Interviewer: What is the target?

Designer: An archaeal Roadblock/LAMTOR2 domain-containing protein, or possibly one domain of it. Our binder is a nanobody. All structures and binding effects here are computed rather than measured.

Interviewer: The target sequence is: MSEVKEIKKARQNLKKTLRALVESDDNLLGALLVDSRPGMSAGMPLSSYIRDEESKVGPSGGRKDILGGTILEARDKIKRLSDKDRLNLGDLKRSMIEGKNGLSILIPLPEAEAILLIWGGKKTNVGFVYTVLRNLAEKISDLTMKAA

The starting nanobody is: QVQLQESGGGLVQAGGSLRLSCAASGGISSSYAMGWFRQAPGKEREFVAASWLSGGITYYADSVRGRFTISRDNAKNTVYLEMNSLKPEDTAVYYCAAGQDFFPKPVVGDDDDFWGQGTQVTVSS

Folding the sequences together gives this model.
Amino acid sequence: MSEVKEIKKARQNLKKTLRALVESDDNLLGALLVDSRPGMSAGMPLSSYIRDEESKVGPSGGRKDILGGTILEARDKIKRLSDKDRLNLGDLKRSMIEGKNGLSILIPLPEAEAILLIWGGKKTNVGFVYTVLRNLAEKISDLTMKAA
Amino acid sequence: QVQLQESGGGLVQAGGSLRLSCAASGGISSSYAMGWFRQAPGKEREFVAASWLSGGITYYADSVRGRFTISRDNAKNTVYLEMNSLKPEDTAVYYCAAGQDFFPKPVVGDDDDFWGQGTQVTVSS
């Protein structure tokens, strides 16, 4: 099977896996994978699934590109809190932001040089989401390495 | 079916400028990314620039930083690449691409991504 066919298959499976992640729970509203390689393309949306682009929670009108730079800055600032001379938590595994209208979870995928963001509404059950992420995060990382 | 048509290529002296256009027809939506790749003789196709939604966030390859500007006119389903301070190293066939997902690594072939036929840009020293 040619390298081209393997990459295309990985990209299709990545999209399907992001969809499956969001659709695993009615309260999840979207997932966005962004490039975290250093350089001018950093923050670029690679793949996404957004359940409802008109939702109150999420990028207005599905404008996912406005999130990329913010995701990178958030990862860098939160990672500093994890540093040895601060809280000494080790490498950042994930971070959660809970707001009045919902929540989001930022998951670095270091082997893939990417960051996964997921978000949901007020009723999102964090414990359930972490269970789903335990099953899917490594798959998403592996697919991203093959897709990129 | 979506079709992409590039225009604006040509011969220019080093330091000069060119503006490329890529018009989309056949049902491309504003949710698509549109962008540019280029392929120099004997080299792999490489990412140049991408844009989502008119006036939205833009992304560039490091090699064109500060010299190229991508813009988009959603009313015309057209993306532009303004190339300034051109160098002989910019000599390539420039391809327009579109997709709902958009990766910097190009994959040429039949699938969900759409490609134009390419336009030649030649920068003489």
């Amino acid at each position: 099977m040619s390298e081209v066919k393997e990459i295309k298959k990985a990209r299709q499976n990545l999209k399907k896996t992001l969809r499956a992640l969001v659709e695993s729970d009615d309260n999840l509203l979207g997932a966005l994978l962004v490039d975290s390689r250093p350089g001018m393309s950093a923050g670029m949306p690679l793949s996404s699934y957004i359940r409802d682009e008109e939702s109150k929670v999420g990028p207005s009108g599905g404008r996912k590109d406005i999130l990329g730079g913010t995701i990178l800055e958030a990862r860098d600032k939160i990672k500093r809190l994890s540093d040895k001379d601060r809280l000494n938590l080790g490498d950042l595994k994930r971070s959660m932001i809970e707001g009045k209208n919902g929540l989001s979870i930022l998951i670095p995928l270091p082997e893939a040089e990417a960051i996964l963001l997921i978000w949901g509404g007020k009723k999102t059950n964090v414990g359930f989401v972490y269970t789903v992420l335990r099953n899917l995060a490594e798959k998403i990382s592996d697919l991203t390495m093959k897709a990129a | 079916q979506v079709q992409l048509q590039e225009s604006g290529g040509g011969l220019v002296q080093a330091g000069g400028s060119l503006r490329l256009s890529c018009a989309a027809s056949g049902g491309i939506s504003s949710s698509y990314a549109m962008g540019w790749f280029r392929q120099a003789p004997g080299k792999e196709r490489e990412f140049v620039a991408a844009s989502w939604l008119s006036g939205g966030i833009t992304y560039y390859a490091d090699s064109v930083r500060g010299r190229f500007t991508i813009s988009r006119d959603n009313a015309k389903n057209t993306v532009y690449l303004e190339m300034n301070s051109l160098k002989p190293e910019d000599t390539a066939v420039y391809y327009c691409a579109a997709g709902q997902d958009f990766f910097p690594k190009p994959v040429v072939g039949d699938d969900d991504d759409f490609w134009g036929q390419g336009t030649q840009v030649t920068v003489s020293s």

Numbering runs sequentially along each chain, without an antibody scheme. Where is the site?

Designer: It spans the target's R37 to P45 loop, the strand that follows, the region from G61 to G68, and helices near both ends of the chain. The nanobody meets it mainly with its CDR2 and CDR3 loops and some framework residues.

Interviewer: Take I to N at position 57 with Y to I at position 59, both in CDR2. I57 contacts target D65 and I66, while Y59 lies against S41 and G43 to P45, hydrogen-bonding to G43's backbone. True or false: this variant is predicted to lose binding.

Designer: True, by a large margin, and no reliable complex emerges. Losing tyrosine's ring and hydroxyl may matter, but the substitutions cannot be separated here.

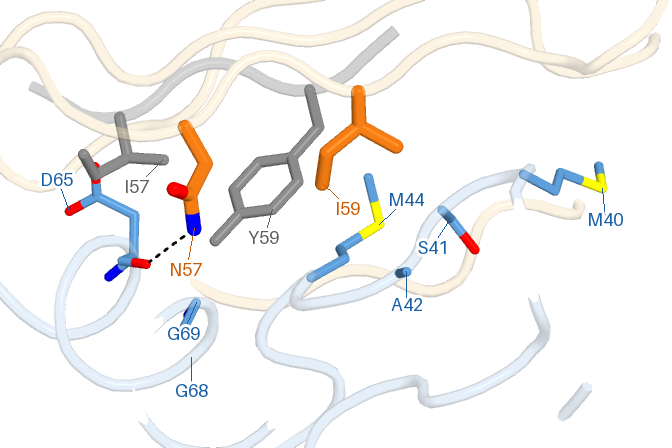
Y to I at position 59 and I to N at position 57 near target M44 and D65, with old side chains gray, new ones orange and target residues blue. Each close-up shows one of several predicted models, with close polar atoms joined by dashes; the discussion ignores those that don't recur across predictions.

Interviewer: In CDR3, D101 forms a salt bridge with target K15 and a hydrogen bond with S47, and P104 touches M44. Is D to F at position 101, with P to G at position 104, likely to make the binder stickier?

Designer: No, likely far less sticky, with no dependable placement on the target. Removing a charge and loosening the loop could each contribute.

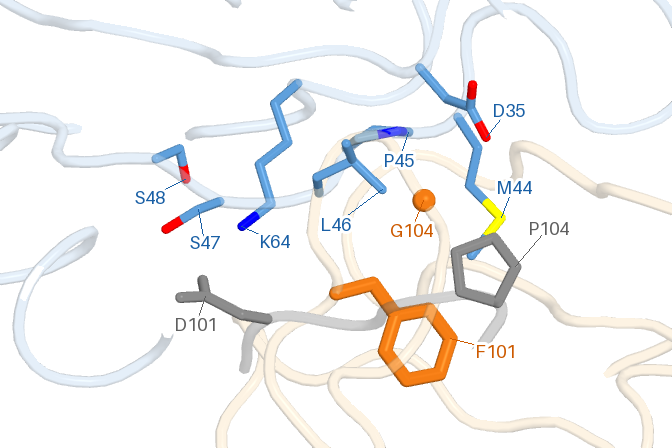
D to F at position 101 and P to G at position 104, laid onto the earlier pose near target M44, S47 and K64.

Interviewer: Suppose we swap in Y to H at position 59 and V to L at position 107. Y59 sits on the target's M44 loop, and CDR3's V107 against its V4, I7, K8 and R11. Does the modelled hold change?

Designer: Yes, it weakens greatly, and the binding arrangement becomes uncertain. Histidine is aromatic but probably lacks tyrosine's reach, though the leucine could share the blame.

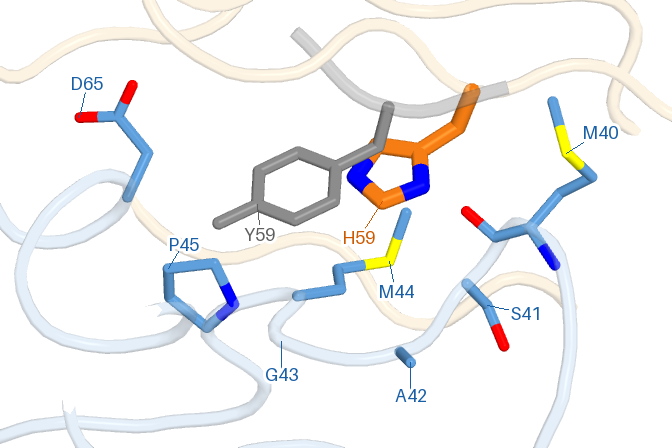
Y to H at position 59 near target S41, G43 and M44.

Interviewer: What is the expected affinity change for Y in place of the proline touching target M44, that is, P to Y at position 104 alone?

Designer: A decrease. Tyrosine touches target S41 as well as M44, but binder D101 loses its bond to S47, and binder D111 its salt bridge to K8. Proline may help shape CDR3.

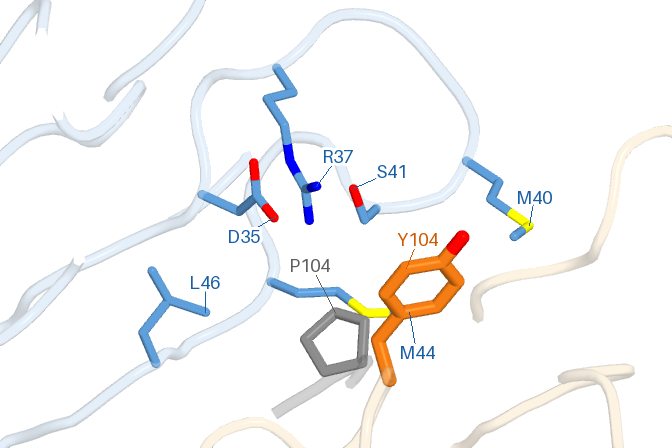
P to Y at position 104 near target S41 and M44.

Interviewer: Binder F103 nestles among target R11, L14, L46 and A147. True or false: F to W at position 103 would cost predicted binding.

Designer: False; it gains binding and becomes the running best. Tryptophan also reaches target A148, and its ring NH hydrogen-bonds to L46's backbone. This largely nonpolar pocket seems to accept either ring, and the additions may outweigh the loss of binder F102's backbone bond to L46 and D111's salt bridge.

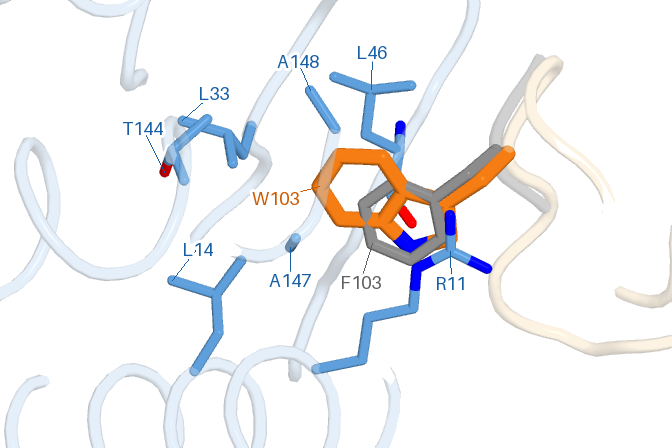
F to W at position 103 near target L14, L46 and A148.

Interviewer: With that tryptophan kept, is Y to M at position 59, replacing the ring on the target's M44 loop, likely to make the binder stickier?

Designer: No, likely far less sticky. Methionine still touches target S41 and M44 but loses P45 and the G43 hydrogen bond, and binder I57 and D101 lose hydrogen bonds too. Nonpolar bulk alone apparently cannot replace tyrosine.

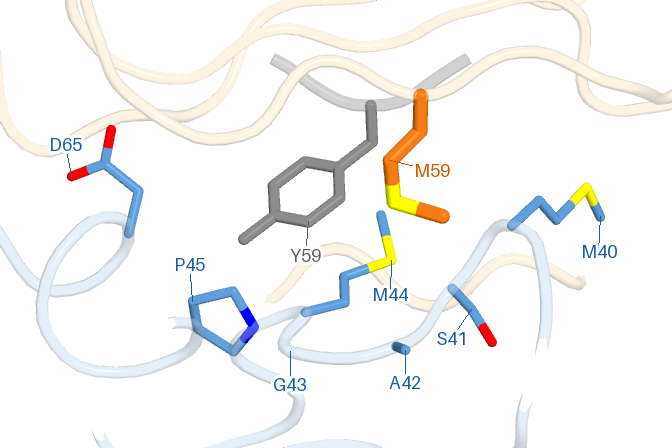
Y to M at position 59 near target G43, M44 and P45.

Interviewer: CDR1's S31 only grazes target E53 and K64. If we swap in S to L at position 31, does the modelled hold differ?

Designer: Yes, it loses hold. Leucine meets target G62, but binder I57's backbone bond to D65 and D101's bond to S47 disappear. The bulk may nudge the neighbouring loops out of place.

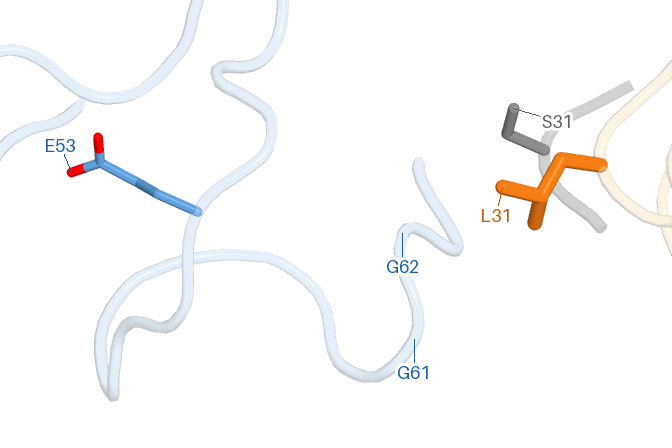
S to L at position 31 near target E53, G61 and G62.

Interviewer: Consider D to N at position 101 with D to Q at position 110. D101 engages target K15 and S47, while D110 just brushes K8. What is the expected affinity change?

Designer: A decrease. N101 hydrogen-bonds to target K64 and Q110 to R11, but the K15 salt bridge is gone. Removing negative charge beside this basic surface is a plausible cause, though neither substitution is isolated.

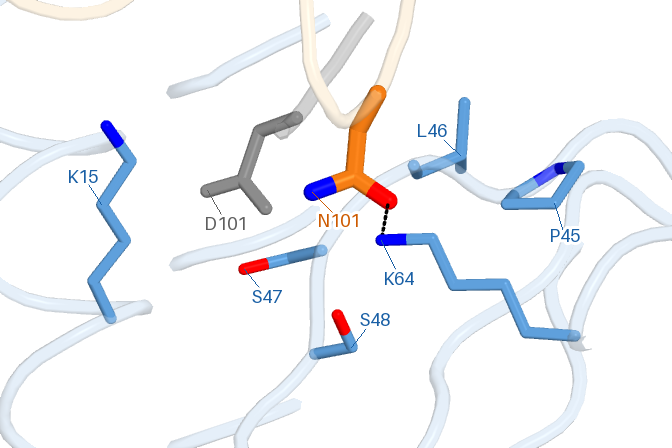
D to N at position 101 near target K15, S47 and K64.

Interviewer: Binder V107 now rests against target V4, I7 and K8. True or false: V to E at position 107 would cost predicted binding.

Designer: True, binding is lost. Glutamate forms a salt bridge with target R11, and binder D110 gains one with K15. However, valine's contacts go, as do binder K105's links to E3 and R11. New charge pairs apparently don't repay that rearrangement.

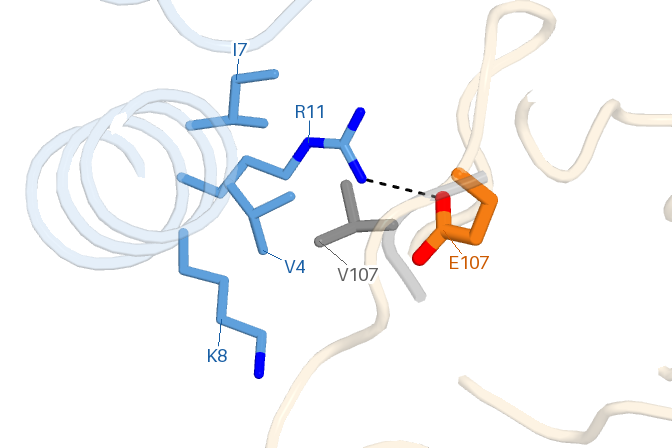
V to E at position 107 near target V4, I7, K8 and R11.

Interviewer: Is S to D at position 31, with S to T at position 54, likely to make the binder stickier? S31 skims target E53 and K64, and CDR2's S54 touches R63.

Designer: No, likely unchanged, so the running best stays. D31 only grazes target K64, and T54 has no lasting contact. Binder F102 regains its backbone bond to L46 while Y59 loses touch with S41, so the shifts may cancel.

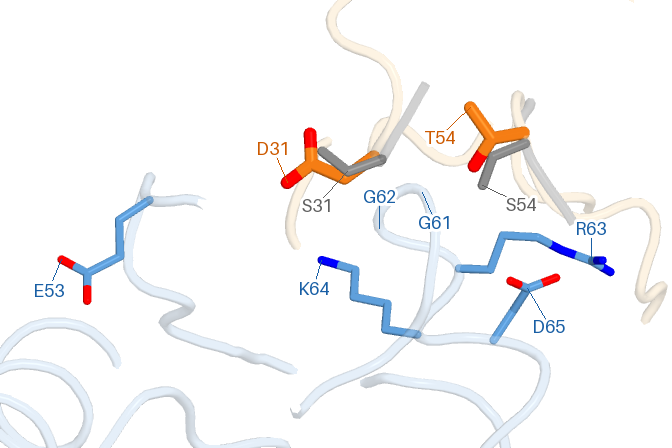
S to D at position 31 and S to T at position 54 near target R63 and K64.

Interviewer: Binder I57 touches target D65 and bonds to it through its backbone, while CDR3's G109 has no stable contact. If we swap in I to S at position 57 and G to P at position 109, does the modelled hold change?

Designer: Yes, it holds on far better, making this the running best. Serine adds hydrogen bonds to D65's side chain and backbone, and a small hydroxyl plausibly suits that acid. Proline only brushes target V4 and K8 but may stiffen CDR3, so neither gets sole credit. Binder S54 and Y60 also gain bonds to the target's backbone, although D101 loses its K15 and S47 links.

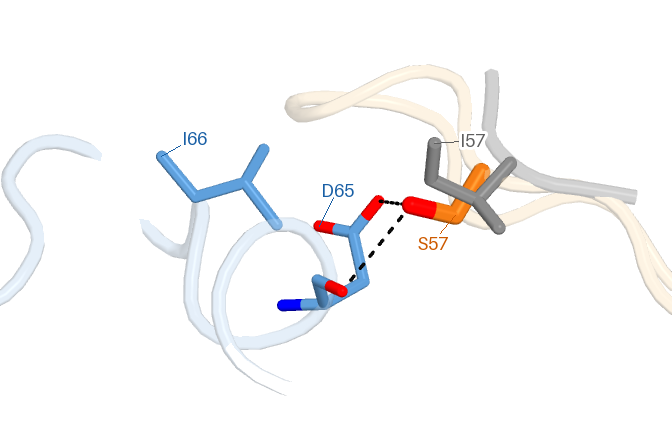
I to S at position 57 near target D65 and I66.

Interviewer: In that design, CDR3's P106 contacts target I7 and A148, and its backbone bonds to R11. What is the expected affinity change for P to Y at position 106?

Designer: A decrease. Tyrosine keeps only a faint contact with R11, and binder S54 and D101 lose contacts too. The compact proline probably fits between these helices better.

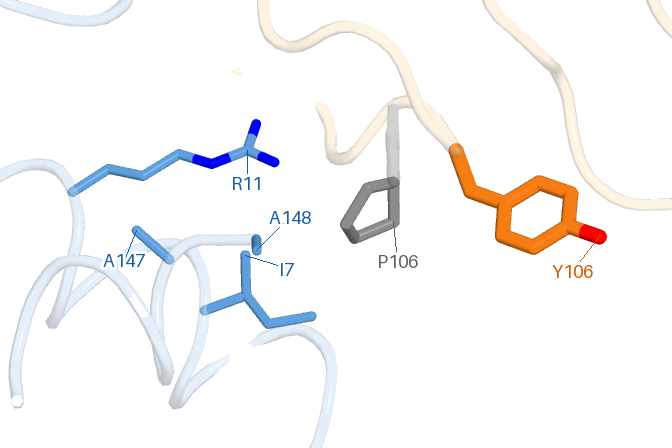
P to Y at position 106 near target I7, R11 and A148.

Interviewer: Binder Y59 still covers the target's M44 loop and bonds to G43. True or false: Y to N at position 59 would cost predicted binding.

Designer: True, a great deal, and no trustworthy complex appears. Asparagine can hydrogen-bond, but it presumably lacks the length and flat surface needed here.

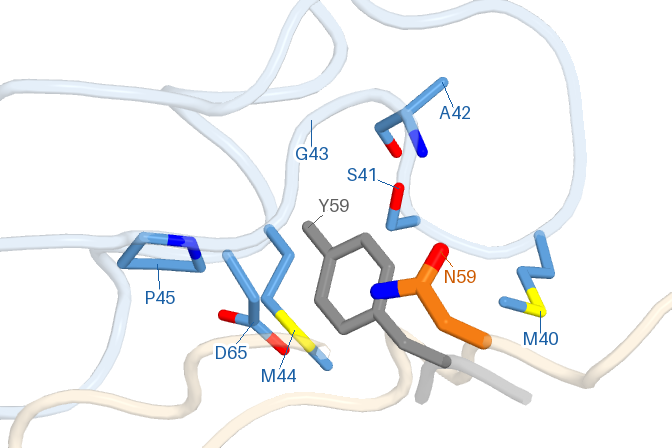
Y to N at position 59 near target G43, M44 and P45.

Interviewer: CDR1's S30 lightly touches target G61, and the backbone of CDR2's G55 bonds to D65. Is S to W at position 30, with G to K at position 55, likely to make the binder stickier?

Designer: No, likely far less sticky. W30 reaches target R63, but K55 makes no lasting contact. Binder G56 loses its D65 bond, and S54 shifts from G61 and R63 to D65. The turn may need glycine, though tryptophan could also be crowding it.

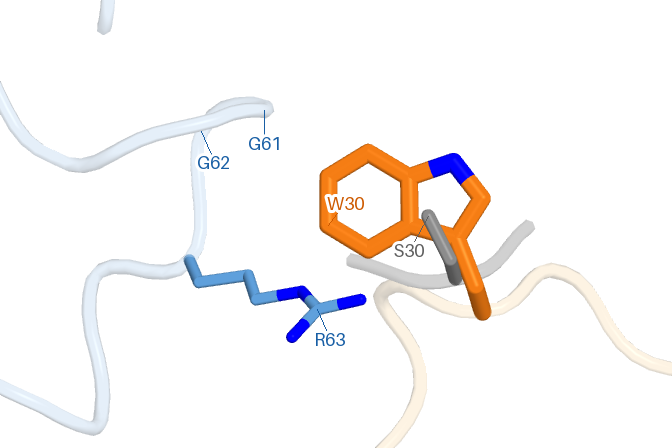
S to W at position 30 near target G61, G62 and R63.

Interviewer: Binder W103 sits among target R11, L14, L46, T144, A147 and A148, bonding to L46's backbone. If we swap back, W to F at position 103, does the modelled hold differ?

Designer: Not really; it is about the same, and the running best stays. Phenylalanine touches the same residues without the hydrogen bond, so that bond seems dispensable here. The contacts don't fully explain why tryptophan helps only in the earlier design.

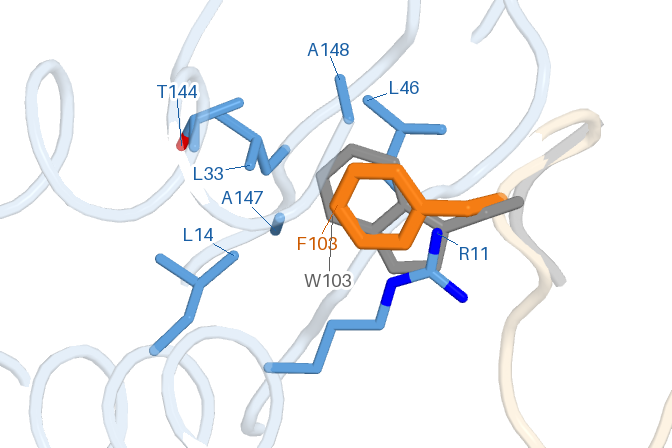
W to F at position 103 near target L14, L46 and T144.

Interviewer: Which design comes out best overall?

Designer: The one with I to S at position 57, F to W at position 103 and G to P at position 109. Its modelled interface is confident, and it is predicted to bind far better than the start.

Its sequence is: QVQLQESGGGLVQAGGSLRLSCAASGGISSSYAMGWFRQAPGKEREFVAASWLSGGSTYYADSVRGRFTISRDNAKNTVYLEMNSLKPEDTAVYYCAAGQDFWPKPVVPDDDDFWGQGTQVTVSS

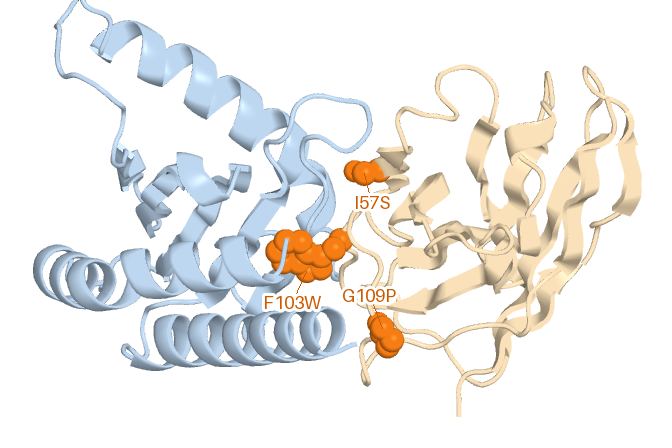
The final complex, with the target pale blue, the binder pale orange and side chains that differ from the start as orange spheres.

Interviewer: So what does this target want from a binder?

Designer: The predictions favor tyrosine at binder position 59, covering the target's M44 loop and bonding to G43; every variant replacing it fares far worse. They favor a large aromatic, W or F, at 103 in the pocket by target L14 and L46, with prolines at 104 and 106. Around target D65 they favor a compact CDR2 turn, with glycine at 55 and serine at 57, though the serine's benefit appears only alongside proline at 109. Aspartates at 101 and 110 to 112 complement target K64, K15 and K8.

They disfavor bulk at binder position 31, tyrosine in place of the prolines at 104 and 106, and glutamate at 107. An added contact tends not to help when it displaces those already there.